Scientist: The target is a DUF4192 family protein from Bifidobacterium, possibly a single domain of it: MTVDRTVRITGTEMKETINQFEQDRRSNGTRKAVRSLISEAFLIWMDALEQASAENDESCRVSVTRTECSLDRDTVIRITVGMDEMLSIRDAFLISAIVDEQRASREFLMDFAERPKQPSNAQRLEQLLSDAFRDPSARPDMKRCDQAINMLFDIIDIIPKPYQAQPFAVISYIMWWMGQEGAIAAAISALAIDDRCSLAAIVCSAVERHIGPAWISET

The starting minibinder is: DEEFIEAAIDFVKEMLEKVEDDDDDDEEFNEFLTRFLSRALDFLEKAKDDGKVDDEEVIRALFEWLFKIDFLFQYFDDDFDEFFRPI

All the structures and effects on binding here are a model's predictions, with no measurement behind them.

What happens with the binder edits D25→L, in a loop, and R39→Q, in helix 2?

Colleague: The variant ranks about the same, so neither edit is kept. D25 only grazes the target's K117, and leucine finds no lasting partner. R39 forms a salt bridge with the target's E126, which neutral glutamine gives up. That bridge seems dispensable here, perhaps because the binder's K68 also pairs with E126.

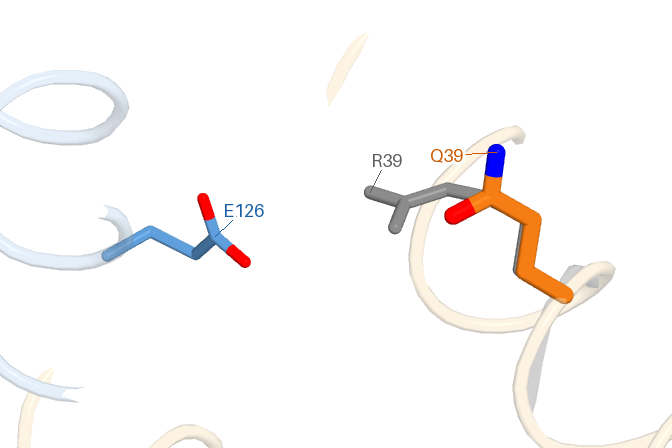
R39→Q beside the target's E126, with the old side chain in gray, the new one in orange and target residues in blue. Each close-up shows one of several predicted models, with close polar atoms joined by dashes; the description keeps to bonds found in a majority of the models.

Scientist: What about E56→Y and F63→Y, both in helix 3?

Colleague: Together they are predicted to strengthen binding, and this becomes the best design so far. E56 has no regular partner, whereas tyrosine rests against the target's I211 and hydrogen-bonds to the backbone of H210. At 63, the ring stays against the target's S205, A206, R209 and I211, leaves I202, and adds hydrogen bonds to S205 and R209. Tyrosine plausibly suits a surface that mixes nonpolar and polar groups, though either edit could account for the gain.

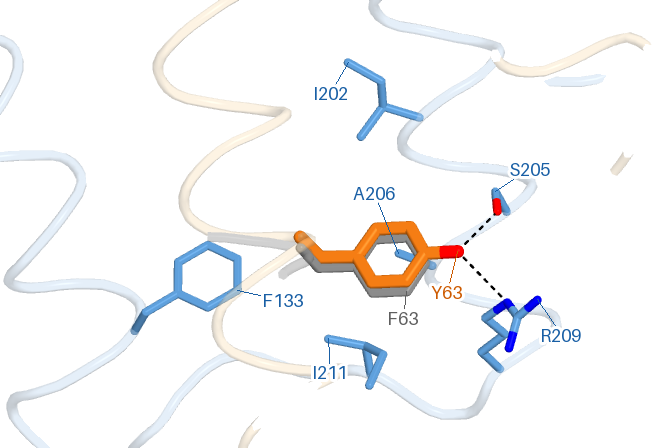
F63→Y among the target's F133, I202, S205, A206, R209 and I211.

Scientist: Building on that, what do F29→Y in helix 2 and L66→T in helix 3 do?

Colleague: Predicted binding is essentially unchanged, and both are set aside. F29 lies against the target's K117, and tyrosine reaches A122 as well. Threonine at 66 keeps leucine's contact with the target's I202. Both positions appear to accept a more polar side chain that preserves the existing contact.

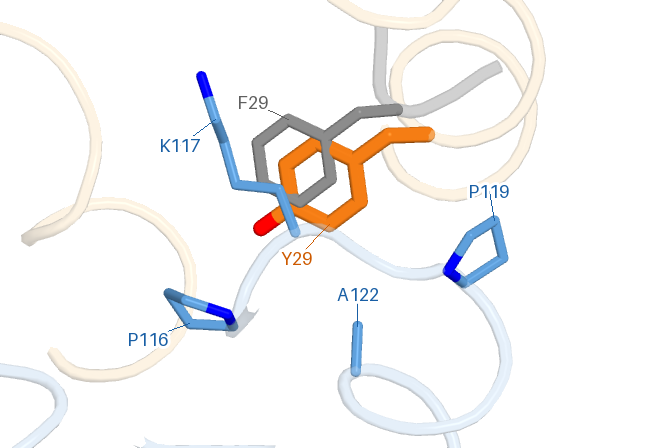
F29→Y near the target's P116, K117, P119 and A122.

Scientist: And F71→Y in helix 3, with D77→M in the loop after it?

Colleague: That variant ranks worse and is dropped. F71 nestles among the target's D91, L94, L129, Y173 and L199. Tyrosine keeps only D91 from that group and touches L125 instead, suggesting that the largely hydrophobic pocket accommodates a hydroxyl poorly. But methionine at 77 also gives up aspartate's hydrogen bond to the target's S198 and merely brushes R196, so both edits may contribute.

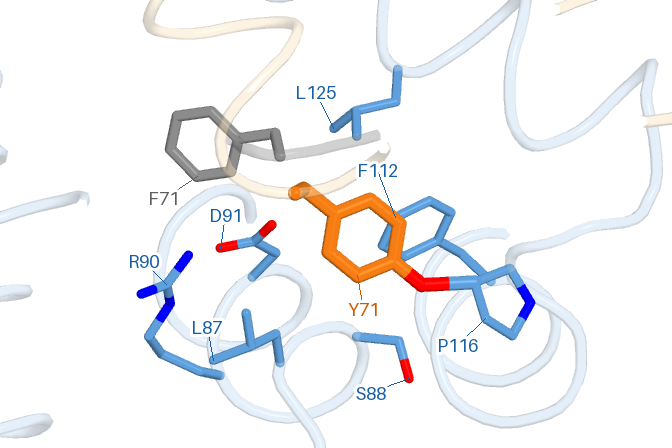
F71→Y with the target's L87, R90, D91, F112 and L125.

Scientist: How does the binder respond to F29→W in helix 2 and F84→W in helix 4?

Colleague: Its ranking hardly moves, so both phenylalanines stay. W29 extends beyond the target's K117 to Q118, P119 and A122, while W84 meets the same A201, I202 and S205 as F84. There seems to be room for larger rings, but covering more surface brings no predicted benefit here.

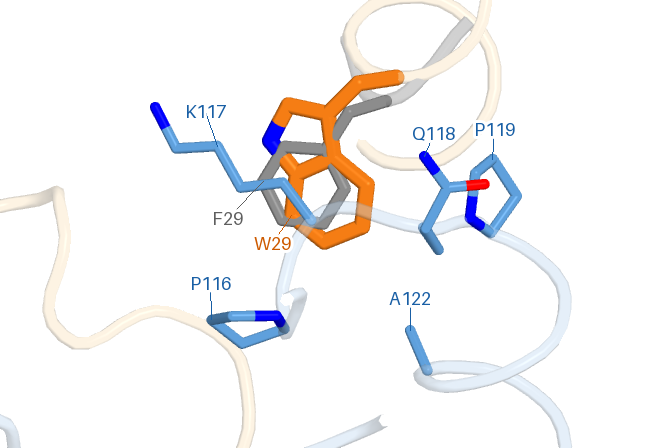
F29→W alongside the target's K117, Q118, P119 and A122.

Scientist: What comes of F36→L in helix 2 with R60→K in helix 3?

Colleague: This variant ranks better and takes over as the best design so far. Leucine maintains F36's contact with the target's E126. Lysine stays against the target's F133 and I211, but lacks arginine's hydrogen bonds to the backbones of F133 and G212. Elsewhere, the binder's E28, F29 and F32 pick up the target's P119, A122 and E126, respectively. Smaller side chains may let helix 2 settle more closely, though the edited residues' own contacts don't explain the improvement.

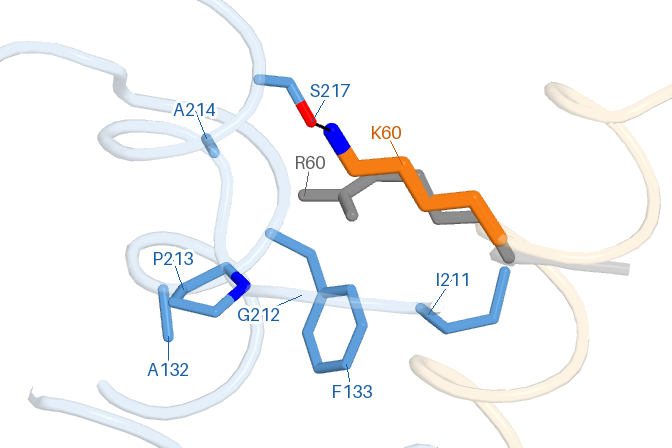
R60→K near the target's F133, I211, G212 and S217.

Scientist: From there, what is the effect of F32→L in helix 2 and F71→M in helix 3?

Colleague: The pair is predicted to weaken binding and isn't kept. Leucine at 32 still meets the target's A122 and Q123 but no longer reaches E126. Methionine at 71 holds most of the pocket but loses the target's L199. A broad, rigid ring may fill each site better than an aliphatic chain, although this variant can't separate the two effects.

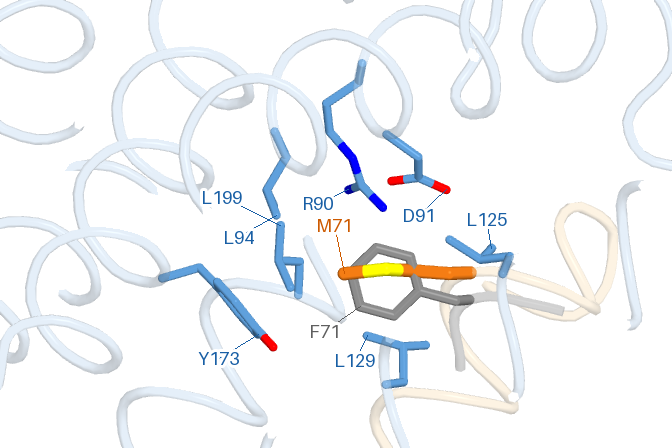
F71→M among the target's D91, L94, L129, Y173 and L199.

Scientist: Suppose F32→L comes with N30→V, also in helix 2?

Colleague: The ranking is worse, and both are discarded. Neither asparagine nor valine at 30 engages the target consistently. L32 again loses the target's E126, as does the binder's L36. The repeated pattern points toward a preference for phenylalanine at 32, though valine, a poor helix former, could carry its own cost.

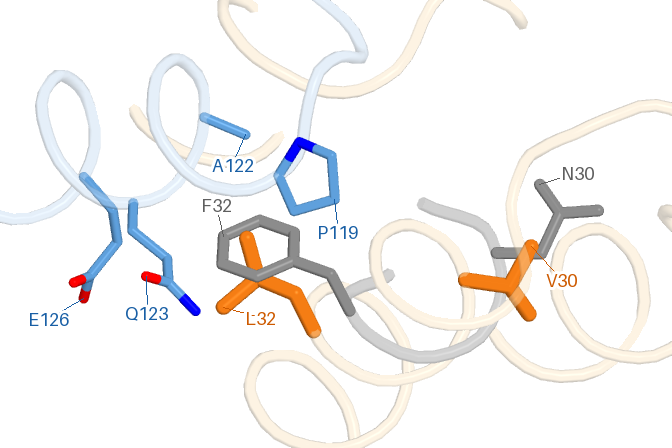
F32→L and N30→V, with the target's P119, A122, Q123 and E126.

Scientist: What about D78→P and D79→N, in the loop between helices 3 and 4?

Colleague: They make no real difference to predicted binding and aren't carried forward. Position 78 stays clear of the target with either residue. D79 has a backbone hydrogen bond with the target's R196, whereas asparagine makes only faint contact. That bond doesn't look essential.

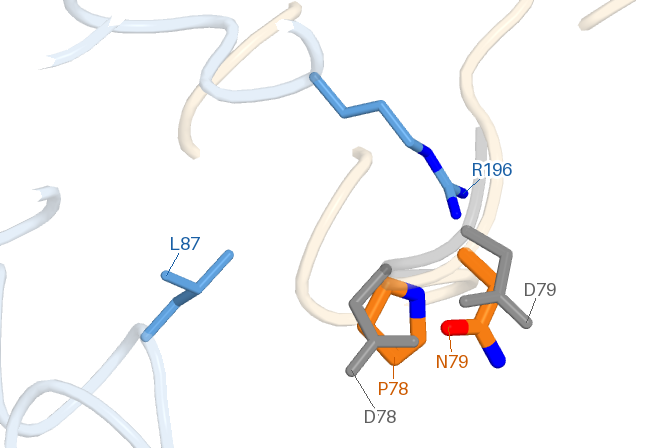
D79→N and D78→P, with the target's L87 and R196.

Scientist: How do Q74→S and F76→I fare, toward the end of helix 3?

Colleague: They are expected to weaken binding, so the best design so far stands. Q74 leans on the target's L87 and hydrogen-bonds to S198. Serine, probably too short to span them, loses the bond and scarcely reaches L87. Neither residue at 76 makes sustained contact with the target, but replacing the ring could disturb the binder's own fold.

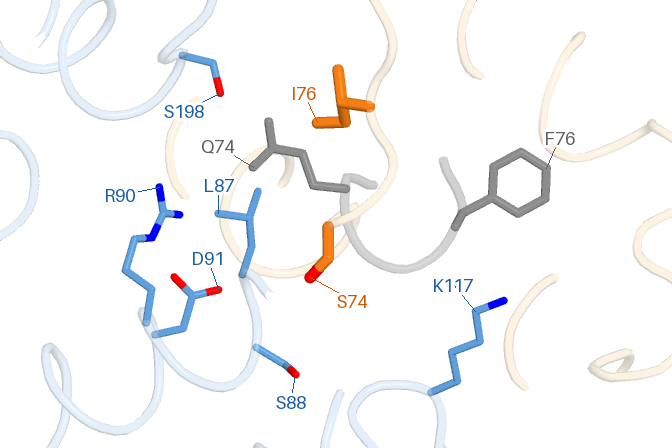
Q74→S and F76→I, with the target's L87, R90, D91 and S198.

Scientist: And E27→K in helix 2, paired with D78→P in the loop?

Colleague: This one ranks about level with the best design so far, and neither edit is adopted. Neither position has a stable partner on the target, before or after. A charge reversal and a loop proline both appear tolerable at these sites.

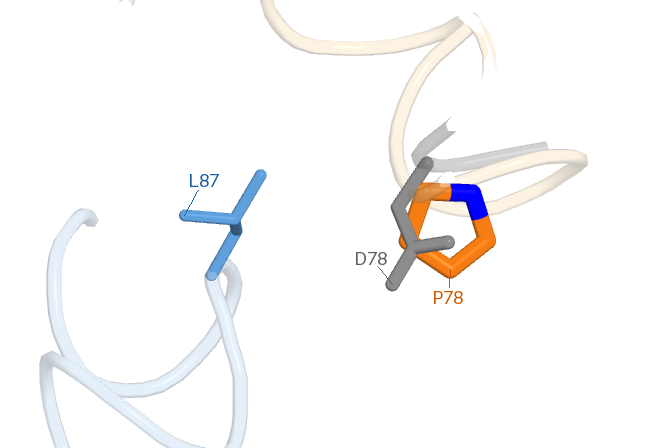
D78→P with the target's L87.

Scientist: What follows from L36→Y in helix 2 and D79→R in the loop?

Colleague: Binding is predicted to weaken sharply, and the pair is dropped. Tyrosine still touches the target's E126, but the binder's R39 loses its salt bridge there and E64 loses its hydrogen bond to the target's S130. Arginine at 79 loses contact with the target's R196, possibly through charge repulsion. Earlier variants gave up the R39 bridge or the D79 bond without a penalty, so neither loss alone readily explains such a large drop.

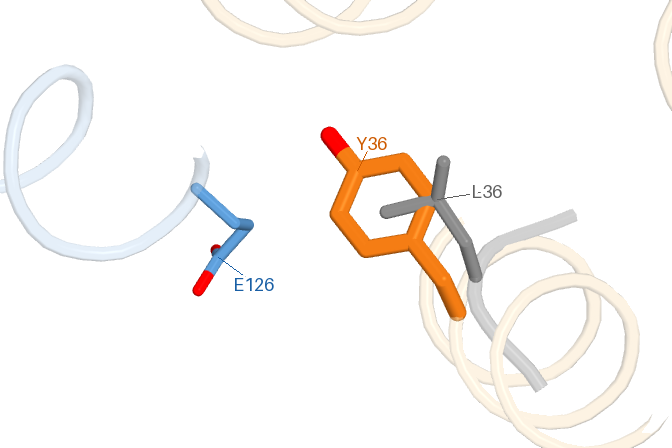
L36→Y beside the target's E126.

Scientist: What do K60→A and Y63→L do in helix 3?

Colleague: They make the variant rank worse, so neither stays. Alanine keeps the target's I211 but falls short of F133. Leucine at 63 retains S205, A206 and I211 on the target, but loses F133, R209 and the hydrogen bonds tyrosine makes. Both edits retreat from F133, which suggests that this patch favors side chains with more reach.

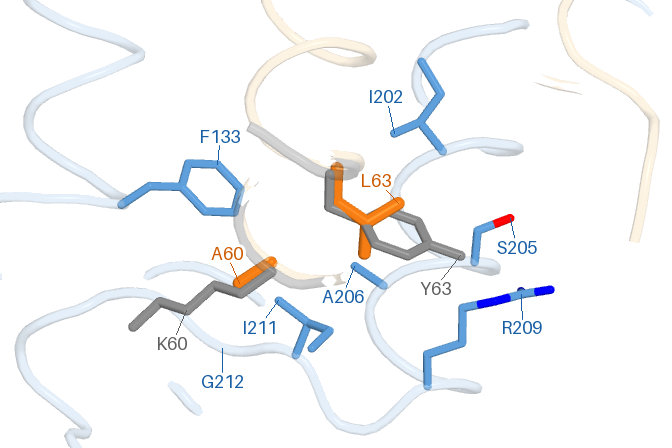
Y63→L and K60→A among the target's F133, S205, A206, R209 and I211.

Scientist: How about F29→L in helix 2 with Y75→V in helix 3?

Colleague: Weaker binding is predicted, and these edits are left out. Leucine at 29 keeps the target's K117 and trades A122 for P119. The change at 75 is bigger: tyrosine spans the target's L87, S88, F112, P116 and L125 and hydrogen-bonds to D91, while valine touches only P116. Emptying that site is the likelier cause, although the edit at 29 may add to it.

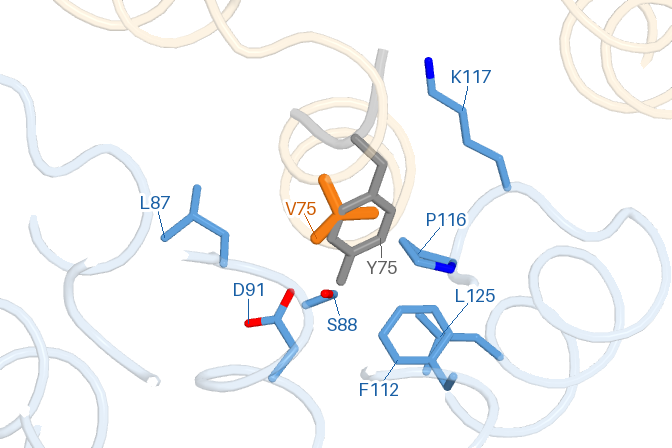
Y75→V among the target's L87, S88, D91, F112, P116 and L125.

Scientist: And F29→G in helix 2 together with Y63→L in helix 3?

Colleague: That variant ranks far worse and is not kept. Glycine has only fleeting contact with the target's K117 and P119, and its flexibility may loosen helix 2. The binder's D26 and R39 also lose their salt bridges to the target's K117 and E126. L63 again gives up its hydrogen bonds and its contacts with the target's F133 and R209. Eroding two separate patches at once could explain the size of the fall.

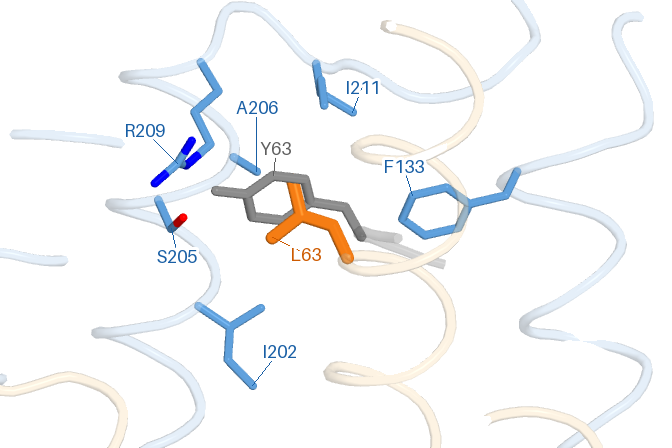
Y63→L with the target's F133, S205, A206, R209 and I211.

Scientist: Which design comes out best overall?

Colleague: The one carrying F36→L, E56→Y, R60→K and F63→Y. It ranks better than the start, and its interface is predicted with confidence. Its sequence is: DEEFIEAAIDFVKEMLEKVEDDDDDDEEFNEFLTRLLSRALDFLEKAKDDGKVDDYEVIKALYEWLFKIDFLFQYFDDDFDEFFRPI

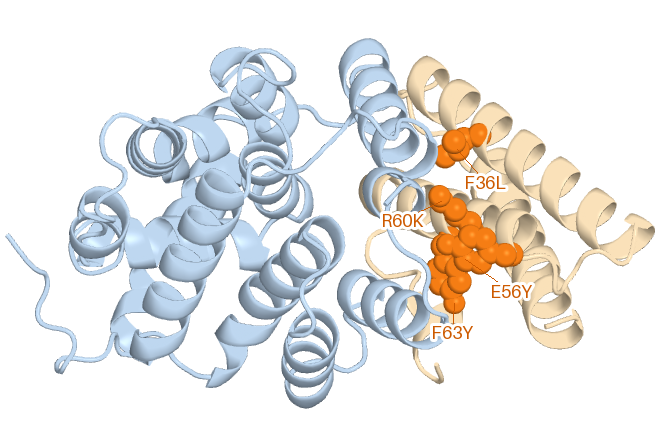
The whole final complex, with the target in pale blue, the binder in pale orange and the side chains that differ from the start as orange spheres.

Scientist: So what does this target want from a binder?

Colleague: The predictions favor an aromatic face on helix 3, bearing in mind that every edit came with a partner. Phenylalanine suits the pocket around the target's L94, L129 and L199 at binder position 71. The binder's F67, never edited, sits among the target's F133, Y173, W176 and I202. Tyrosine is favored at 63 and 75, where a hydroxyl finds partners in the target's S205, R209 and D91. The binder's Y56 and K60 cover the target's I211, and Q74 reaches from L87 to S198.

On helix 2, the predictions favor phenylalanine at 32, leucine at 36 and any of the aromatic residues tried at 29. Around this core, the binder's D26, E64 and D81 pair with the target's K117, R134 and R196, while R39 and K68 pair with its E126.

They argue against shrinking residues 32, 60, 63, 74 or 75 from their final size, against tyrosine or methionine at 71 and glycine at 29, and against combining tyrosine at 36 with arginine at 79. Positions 25, 27 and 78 look tolerant, with no predicted gain from the edits tried.